# Nanobody mutations against the acyl carrier protein AcpXL

An acidic helix with greasy side chains among its carboxylates poses a chemical problem: a binder must cover the nonpolar surface without stranding the neighboring charges away from water. The target here, AcpXL, an acyl carrier protein from Gammaproteobacteria, presented such a site.

Target sequence: MTTLERLQALLVKHNQVTHGDLVPAASLEALGLDSMDTIDLLFNIEDEFNITVPRDQAPLKTLQDVVDYIDRLVSEQHVQPAIEERGP

Starting nanobody: QVQLVETGGGLVQAGGSLRLSCATSGFTFDNYLEGWYRQAPGKERELVASIRSDGRTMYADSVKGRFTISRDNAKNTISLEMNSLKPDDTAVYYCNIRPTGSSSGSNWGQGTQVTVSS

Predicted complex (target, then binder):
């Protein structure tokens, strides 16, 4: 499953949103998540992707921004022998 | 029916410490998030600290390093240890608990007043 698909599944499972609303350009603010929902999502992301999200992370605006951030954290934290060099 | 009772507020001088306690009961979910909120007069209620059932915590920047949230599972209480208190910390403090993946945990108690004098 893609990072987007895994994130969509988390949001459907743990937050009262429908899959149809979870397009890449969807605004996180428009999804109706309050402060506790956002923290819950953060912790569910850490579990799903086996990563540690910095507690001082910059605000993210869209679902795609979250996907891109998750992919970067996975790449940085899951260093394995013979992995490709991560570029800028 | 979830019930929440906050205690431990009071008047304290700046630089002092307080420990708030929240007795929780009436919930049956295994995965939950608990938090302490505060509301100063004329302001919106804001989340200051949270703790998940697995022990992970999160703090607002304004209280990081000064406040500590903890849970005692044997007593079904959560606590907020507040150190290095500032007049800006003056507010009514509320606890809240909800299951993960649910917005149904909107039950609020009367809260406990914390007043920090300069």
């Amino acid at each position: 499953m893609t990072t987007l698909e895994r994130l969509q599944a988390l949001l459907v499972k743990h937050n009262q949103v429908t899959h149809g609303d979870l397009v890449p350009a969807a605004s996180l603010e428009a999804l109706g998540l309050d402060s506790m929902d956002t923290i819950d999502l953060l912790f569910n992301i850490e579990d799903e992707f086996n990563i540690t999200v910095p507690r001082d992370q910059a605000p993210l605006k869209t679902l795609q921004d979250v996907v891109d951030y998750i992919d970067r954290l996975v790449s940085e934290q899951h260093v394995q022998p013979a992995i490709e060099e991560r570029g800028p | 029916q979830v019930q929440l009772v906050e205690t431990g507020g009071g008047l304290v001088q700046a630089g002092g410490s307080l420990r708030l306690s929240c007795a929780t009961s009436g919930f049956t979910f295994d995965n939950y998030l608990e938090g302490w909120y505060r509301q100063a007069p004329g302001k919106e209620r804001e989340l200051v600290a949270s703790i998940r059932s697995d022990g992970r915590t999160m703090y607002a920047d304004s209280v990081k390093g000064r406040f500590t949230i903890s849970r005692d599972n044997a007593k079904n209480t959560i606590s907020l240890e507040m150190n290095s208190l500032k007049p800006d910390d003056t507010a009514v403090y509320y606890c809240n608990i909800r299951p993960t993946g649910s917005s149904s945990g909107s039950n609020w108690g009367q809260g406990t007043q914390v007043t920090v004098s300069s």

All structures and outcomes below were computed, so they are predictions of binding, not measurements. Numbering runs sequentially along each chain, not by an antibody scheme. Every mutation was in the nanobody, and each mutant was compared with the template, the best design up to that point.

At the start, the binder's Leu33, Tyr37, Leu47 and Met58 covered a nonpolar patch that included the target's Met36, Ile39 and Phe43. Around it, the binder's Arg52, Arg56 and Arg98 paired with target carboxylates.

## Proline 99 to alanine

The modelled interface improved with this CDR3 mutation, and the mutant became the template. Neither proline nor alanine held a steady contact with the target, so contacts did not explain the gain. Removing the ring may have let the loop settle more comfortably.

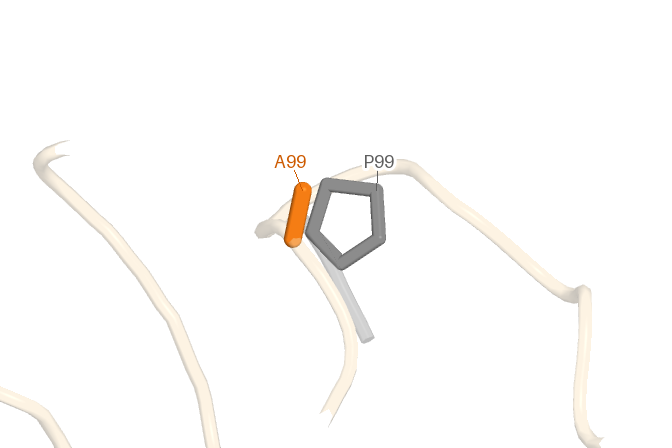
Proline 99 to alanine, with no target residue near enough to draw; close-ups show old side chains in gray, new ones in orange and target residues in blue. These views use one predicted model apiece and draw its polar contacts as dashes; the text follows the consensus of the predictions, so the two can differ.

## Arginine 98 to lysine and serine 104 to arginine

Together these CDR3 mutations improved the modelled interface, and both were kept. Lys98 preserved the arginine's salt bridges to the target's Asp34 and Asp37 and its packing on Met36, while also resting against Asp34. Arg104, like the serine, found no steady partner in this model. Extra positive charge plausibly suited the acidic surface, but neither mutation could be credited separately.

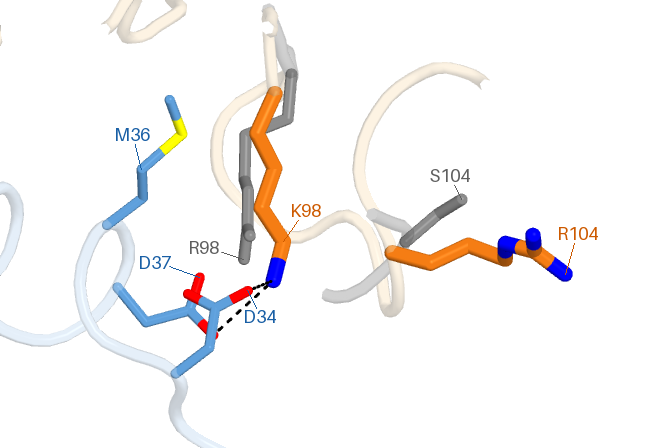
Arginine 98 to lysine and serine 104 to arginine by target Asp34, Met36 and Asp37, with the old binder superimposed on the new pose.

## Isoleucine 97 to phenylalanine

The modelled interface deteriorated, and the template stood. Both side chains only grazed the target's Met36. The ring bought no new contact, and its bulk may have disturbed the base of CDR3.

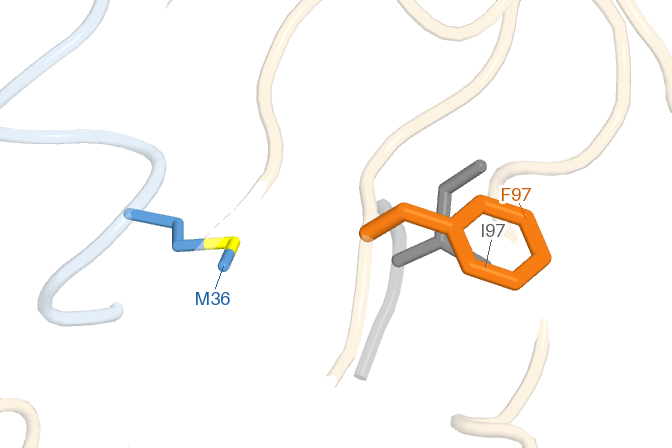
Isoleucine 97 to phenylalanine near target Met36.

## Arginine 52 to histidine and threonine 57 to tyrosine

This CDR2 pair made the modelled interface deteriorate and was dropped. Arg52 had formed a salt bridge with the target's Asp40 and hydrogen bonds to that residue's backbone and to Asn44. Histidine, shorter and mostly neutral, kept only the packing on Phe43. Tyr57 gained packing and a hydrogen bond with the target's Arg55, apparently too little to compensate.

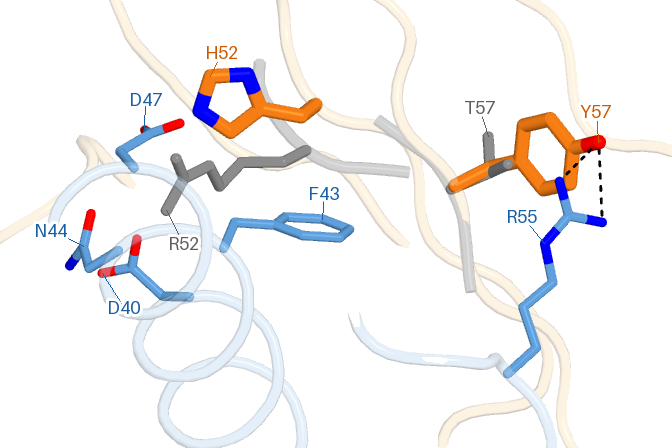
Arginine 52 to histidine and threonine 57 to tyrosine, with target Asp40, Phe43, Asn44, Asp47 and Arg55.

## Arginine 52 to histidine and threonine 100 to isoleucine

Again the modelled interface deteriorated, leaving the template unchanged. His52 gave up the same polar links to the target's Asp40 and Asn44. In CDR3, Ile100 packed on the target's His14, which threonine had only brushed. The recurring loss cast suspicion on position 52, though the isoleucine could also have contributed.

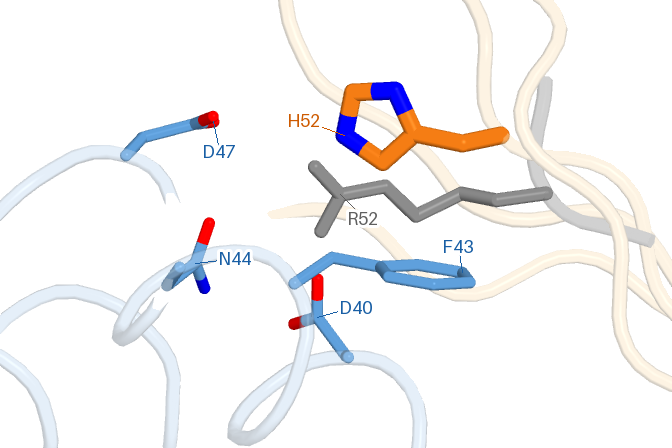
Arginine 52 to histidine among target Asp40, Phe43, Asn44 and Asp47.

## Arginine 56 to threonine and tyrosine 59 to phenylalanine

The modelled interface deteriorated sharply, and this CDR2 mutant was discarded. It could not be placed reliably on the target, so its contacts were unknown. In the template, Arg56 had lain on the target's Phe43, hydrogen-bonded to its backbone and formed salt bridges with Glu46 and Asp47. Tyr59 had bonded to the target's Arg55 and Gln57 through backbone atoms, which phenylalanine also has. Losing the arginine was therefore the likelier cause.

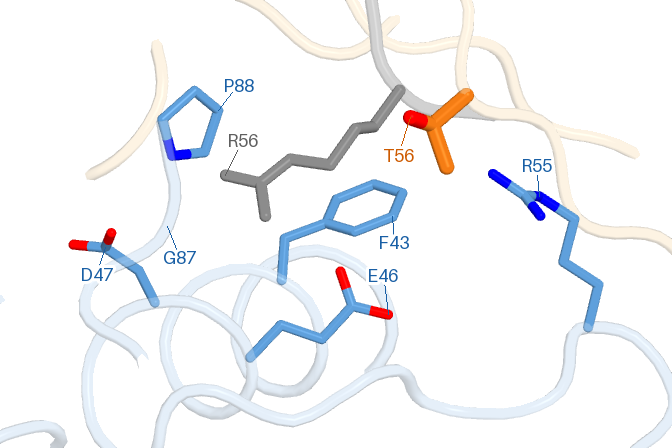
Arginine 56 to threonine, with target Phe43, Glu46, Asp47, Arg55, Gly87 and Pro88.

## Arginine 52 to alanine and threonine 57 to serine

With these smaller side chains the modelled interface deteriorated, and neither was retained. Ala52 still touched the target's Phe43 but had no polar group for Asp40 or Asn44. Ser57 remained as peripheral as threonine. Contact with Phe43 alone seemed insufficient at position 52.

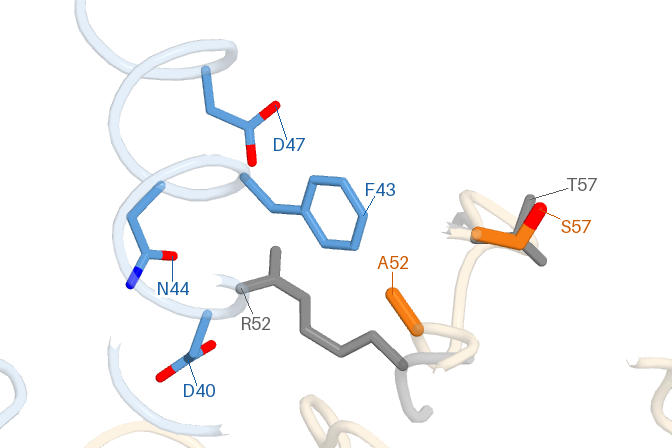
Arginine 52 to alanine and threonine 57 to serine, with target Asp40, Phe43, Asn44 and Asp47.

## Threonine 57 to tyrosine and serine 102 to tyrosine

An improvement in the modelled interface made this mutant the new template. Neither tyrosine gripped the target: Tyr57 skimmed Phe43 and Arg55, and Tyr102 in CDR3 lost the serine's faint touch on Asp37.

The gains lay elsewhere. The binder's Lys98 now hydrogen-bonded to the target's Asn15 and the backbone of His14, and the binder's Leu33 regained packing on Phe43, although the backbone bonds from the binder's Tyr59 were lost. An indirect effect on loop placement seemed plausible.

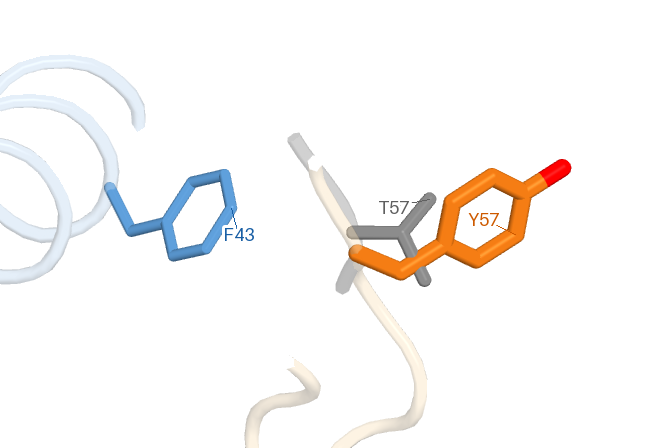
Threonine 57 to tyrosine beside target Phe43.

## Leucine 33 to isoleucine and lysine 98 to arginine

The modelled interface deteriorated, so the pair was set aside. In CDR1, β-branched Ile33 kept the target's Met36, Ile39 and Asp40 but no longer reached Phe43. Arg98 paired with the target's Asp34 and Asp37 but lacked the lysine's bonds to His14 and Asn15. The binder's Arg104, which in this template engaged Asp34, Met36 and Asp37, lost those contacts, perhaps through competition between the arginines.

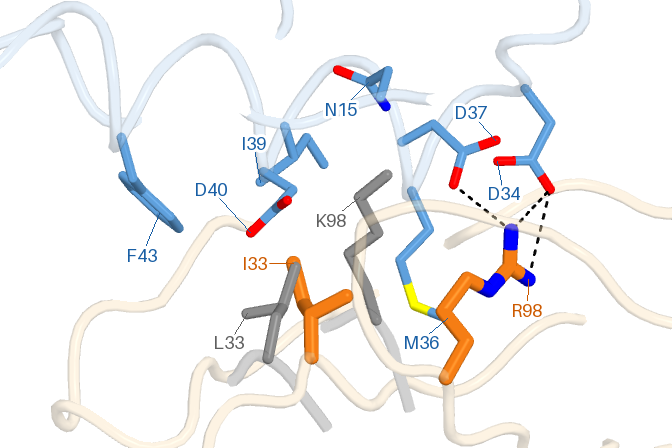
Leucine 33 to isoleucine and lysine 98 to arginine, with target Asn15, Asp34, Met36, Asp37, Ile39, Asp40 and Phe43.

## Arginine 56 to proline and tyrosine 57 to arginine

A large deterioration of the modelled interface ruled this mutant out. Pro56 packed on the target's Phe43 but lost the hydrogen bond to its backbone and the salt bridges to Glu46 and Asp47. Arg57 hardly reached Phe43 and replaced none of them. Both mutants lacking Arg56 had fared very poorly, suggesting that its charge was needed at that exact spot, though each carried a second mutation.

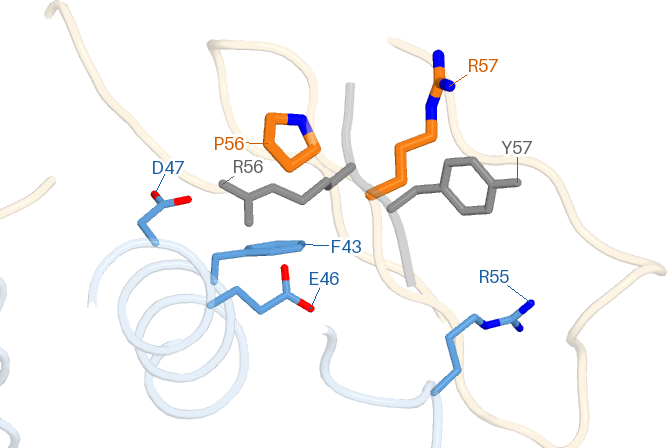
Arginine 56 to proline and tyrosine 57 to arginine, with target Phe43, Glu46, Asp47 and Arg55.

## Threonine 100 to isoleucine

On its own, this mutation caused the modelled interface to deteriorate and was rejected. Threonine had hovered near the target's Lys13 and His14, whereas isoleucine pressed on Asp40, a poor partner for a hydrocarbon. The binder's Lys98 also lost its bonds to the target's His14 and Asn15. This polar edge appeared not to reward a greasier residue.

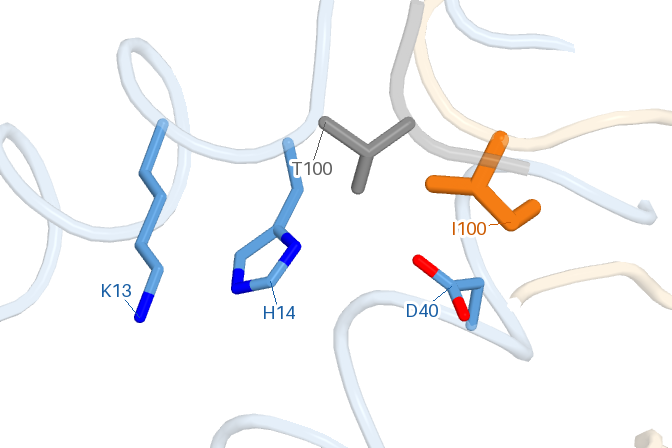
Threonine 100 to isoleucine, with target Lys13, His14 and Asp40.

## Glutamate 34 to leucine and arginine 104 to tyrosine

The modelled interface was essentially unchanged, and the template stayed. The binder's position 34, in CDR1, barely met the target's Met36 in either form. Tyr104 kept the arginine's packing on Met36 and replaced its salt bridges to the target's Asp34 and Asp37 with hydrogen bonds. A long neutral donor apparently could serve here, unless removing the glutamate masked a cost.

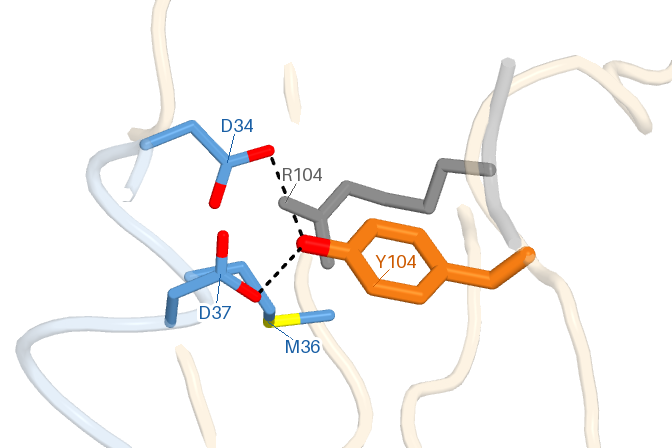
Arginine 104 to tyrosine by target Asp34, Met36 and Asp37.

## Arginine 52 to tyrosine and tyrosine 57 to histidine

This pair left the modelled interface about level and was not adopted. Tyr52 gave up the template's salt bridges to the target's Asp40 and Asp47 but retained both the packing on Phe43 and the hydrogen bond to Asn44. His57 stayed marginal. Since histidine and alanine at 52 had missed Asn44, reaching it may have mattered more than charge.

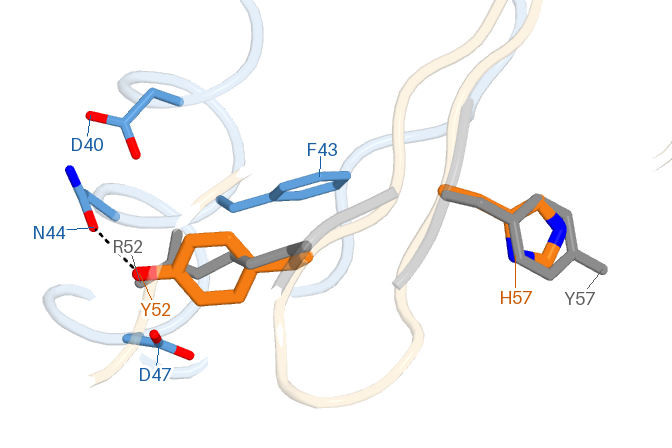
Arginine 52 to tyrosine and tyrosine 57 to histidine, with target Asp40, Phe43, Asn44 and Asp47.

## Arginine 104 to lysine

The modelled interface deteriorated despite the conserved charge, so arginine remained. Lys104 held none of the contacts with the target's Asp34, Met36 and Asp37, and the binder's Lys98 lost its bonds to His14 and Asn15. Arginine and tyrosine both offer a flat group that donates hydrogen bonds, which may have suited this spot better than a flexible amine.

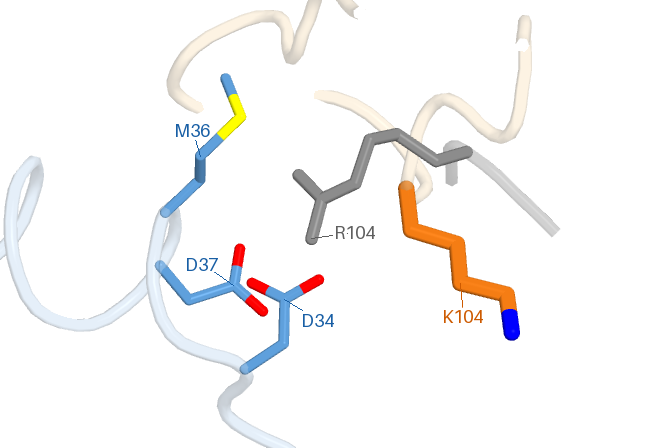
Arginine 104 to lysine near target Asp34, Met36 and Asp37.

## Arginine 52 to glutamine and asparagine 96 to isoleucine

Here the modelled interface deteriorated, and the template was kept. Gln52 retained only the packing on the target's Phe43, missing Asn44 and the carboxylates. Ile96 in CDR3 packed on the target's Met36, which asparagine had just grazed. The pose also shifted, and the binder's Lys98 left the target's His14 and Asn15, so the cause could not be assigned to either mutation.

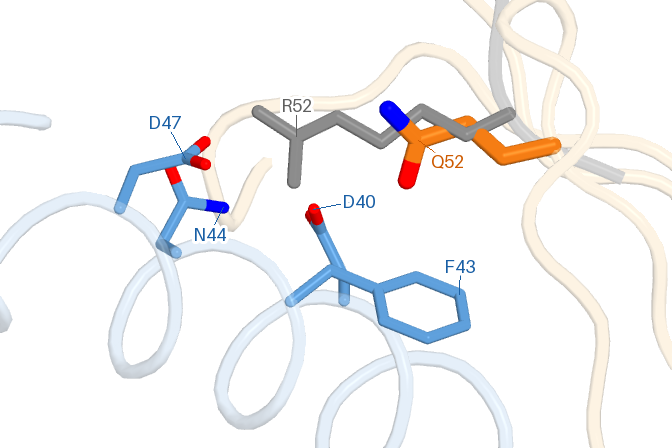
Arginine 52 to glutamine among target Asp40, Phe43, Asn44 and Asp47.

## Tyrosine 57 to threonine and lysine 98 to arginine

Restoring these starting residues made the modelled interface deteriorate, and they were not carried forward. Thr57 was as peripheral as tyrosine. Arg98 again paired with the target's Asp34 and Asp37 without bonding to His14 or Asn15, and the binder's Arg104 slipped off Met36.

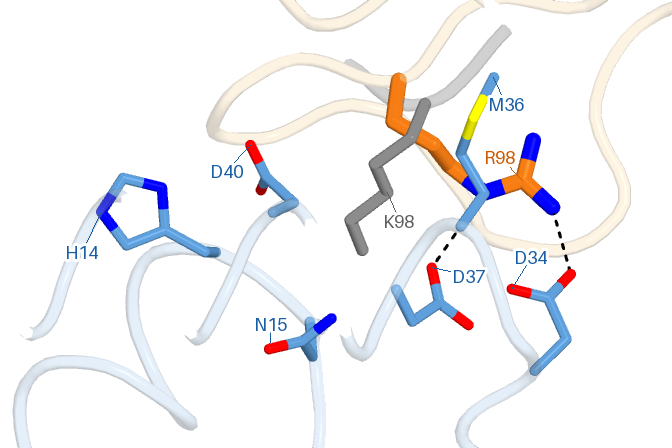
Lysine 98 to arginine, with target His14, Asn15, Asp34, Met36, Asp37 and Asp40.

## Tyrosine 57 to threonine

The modelled interface held roughly steady, and the template kept Tyr57. Either residue merely brushed the target's Phe43 and Arg55. This pointed to Arg98 as the cause of the preceding loss, and to Tyr102 as the likelier source of the gain when the tyrosines entered together.

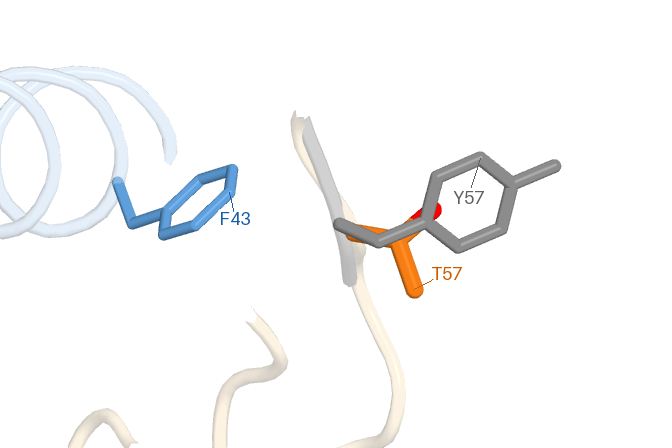
Tyrosine 57 to threonine beside target Phe43.

## The resulting design

The best design overall carried Tyr57, Lys98, Ala99, Tyr102 and Arg104. Its modelled interface was greatly improved over the start, although the predicted complex was only moderately certain.

Final nanobody: QVQLVETGGGLVQAGGSLRLSCATSGFTFDNYLEGWYRQAPGKERELVASIRSDGRYMYADSVKGRFTISRDNAKNTISLEMNSLKPDDTAVYYCNIKATGYSRGSNWGQGTQVTVSS

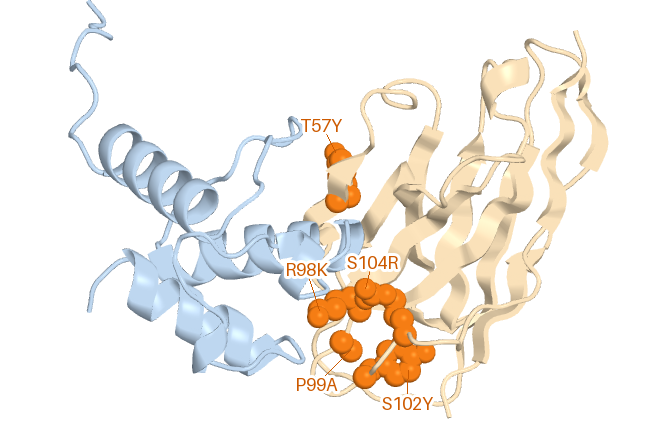
The final complex, with the target in pale blue, the binder in pale orange and side chains that differ from the start as orange spheres.

## What this target wants from a binder

The predictions favored a nonpolar center ringed by long hydrogen-bond donors. The binder's Leu33, Tyr37, Leu47 and Met58 covered the target's Met36, Ile39 and Phe43, though this center was little tested. In CDR2, the predictions favored arginine at 56, facing the target's Glu46 and Asp47, and arginine or tyrosine at 52, spanning Phe43 and Asn44. Position 57 tolerated threonine, tyrosine or histidine.

In CDR3, they favored lysine at 98, linking the target's His14, Asn15 and Asp37, and arginine or possibly tyrosine at 104, against Asp34, Met36 and Asp37. Ala99 and probably Tyr102 helped without steady target contact.

They argued against replacing the binder's Arg56, against residues at 52 that miss the target's Asn44, and against phenylalanine at 97 or isoleucine at 100. Lysine and arginine were not interchangeable at 98 or 104, where shape appeared to matter beyond charge.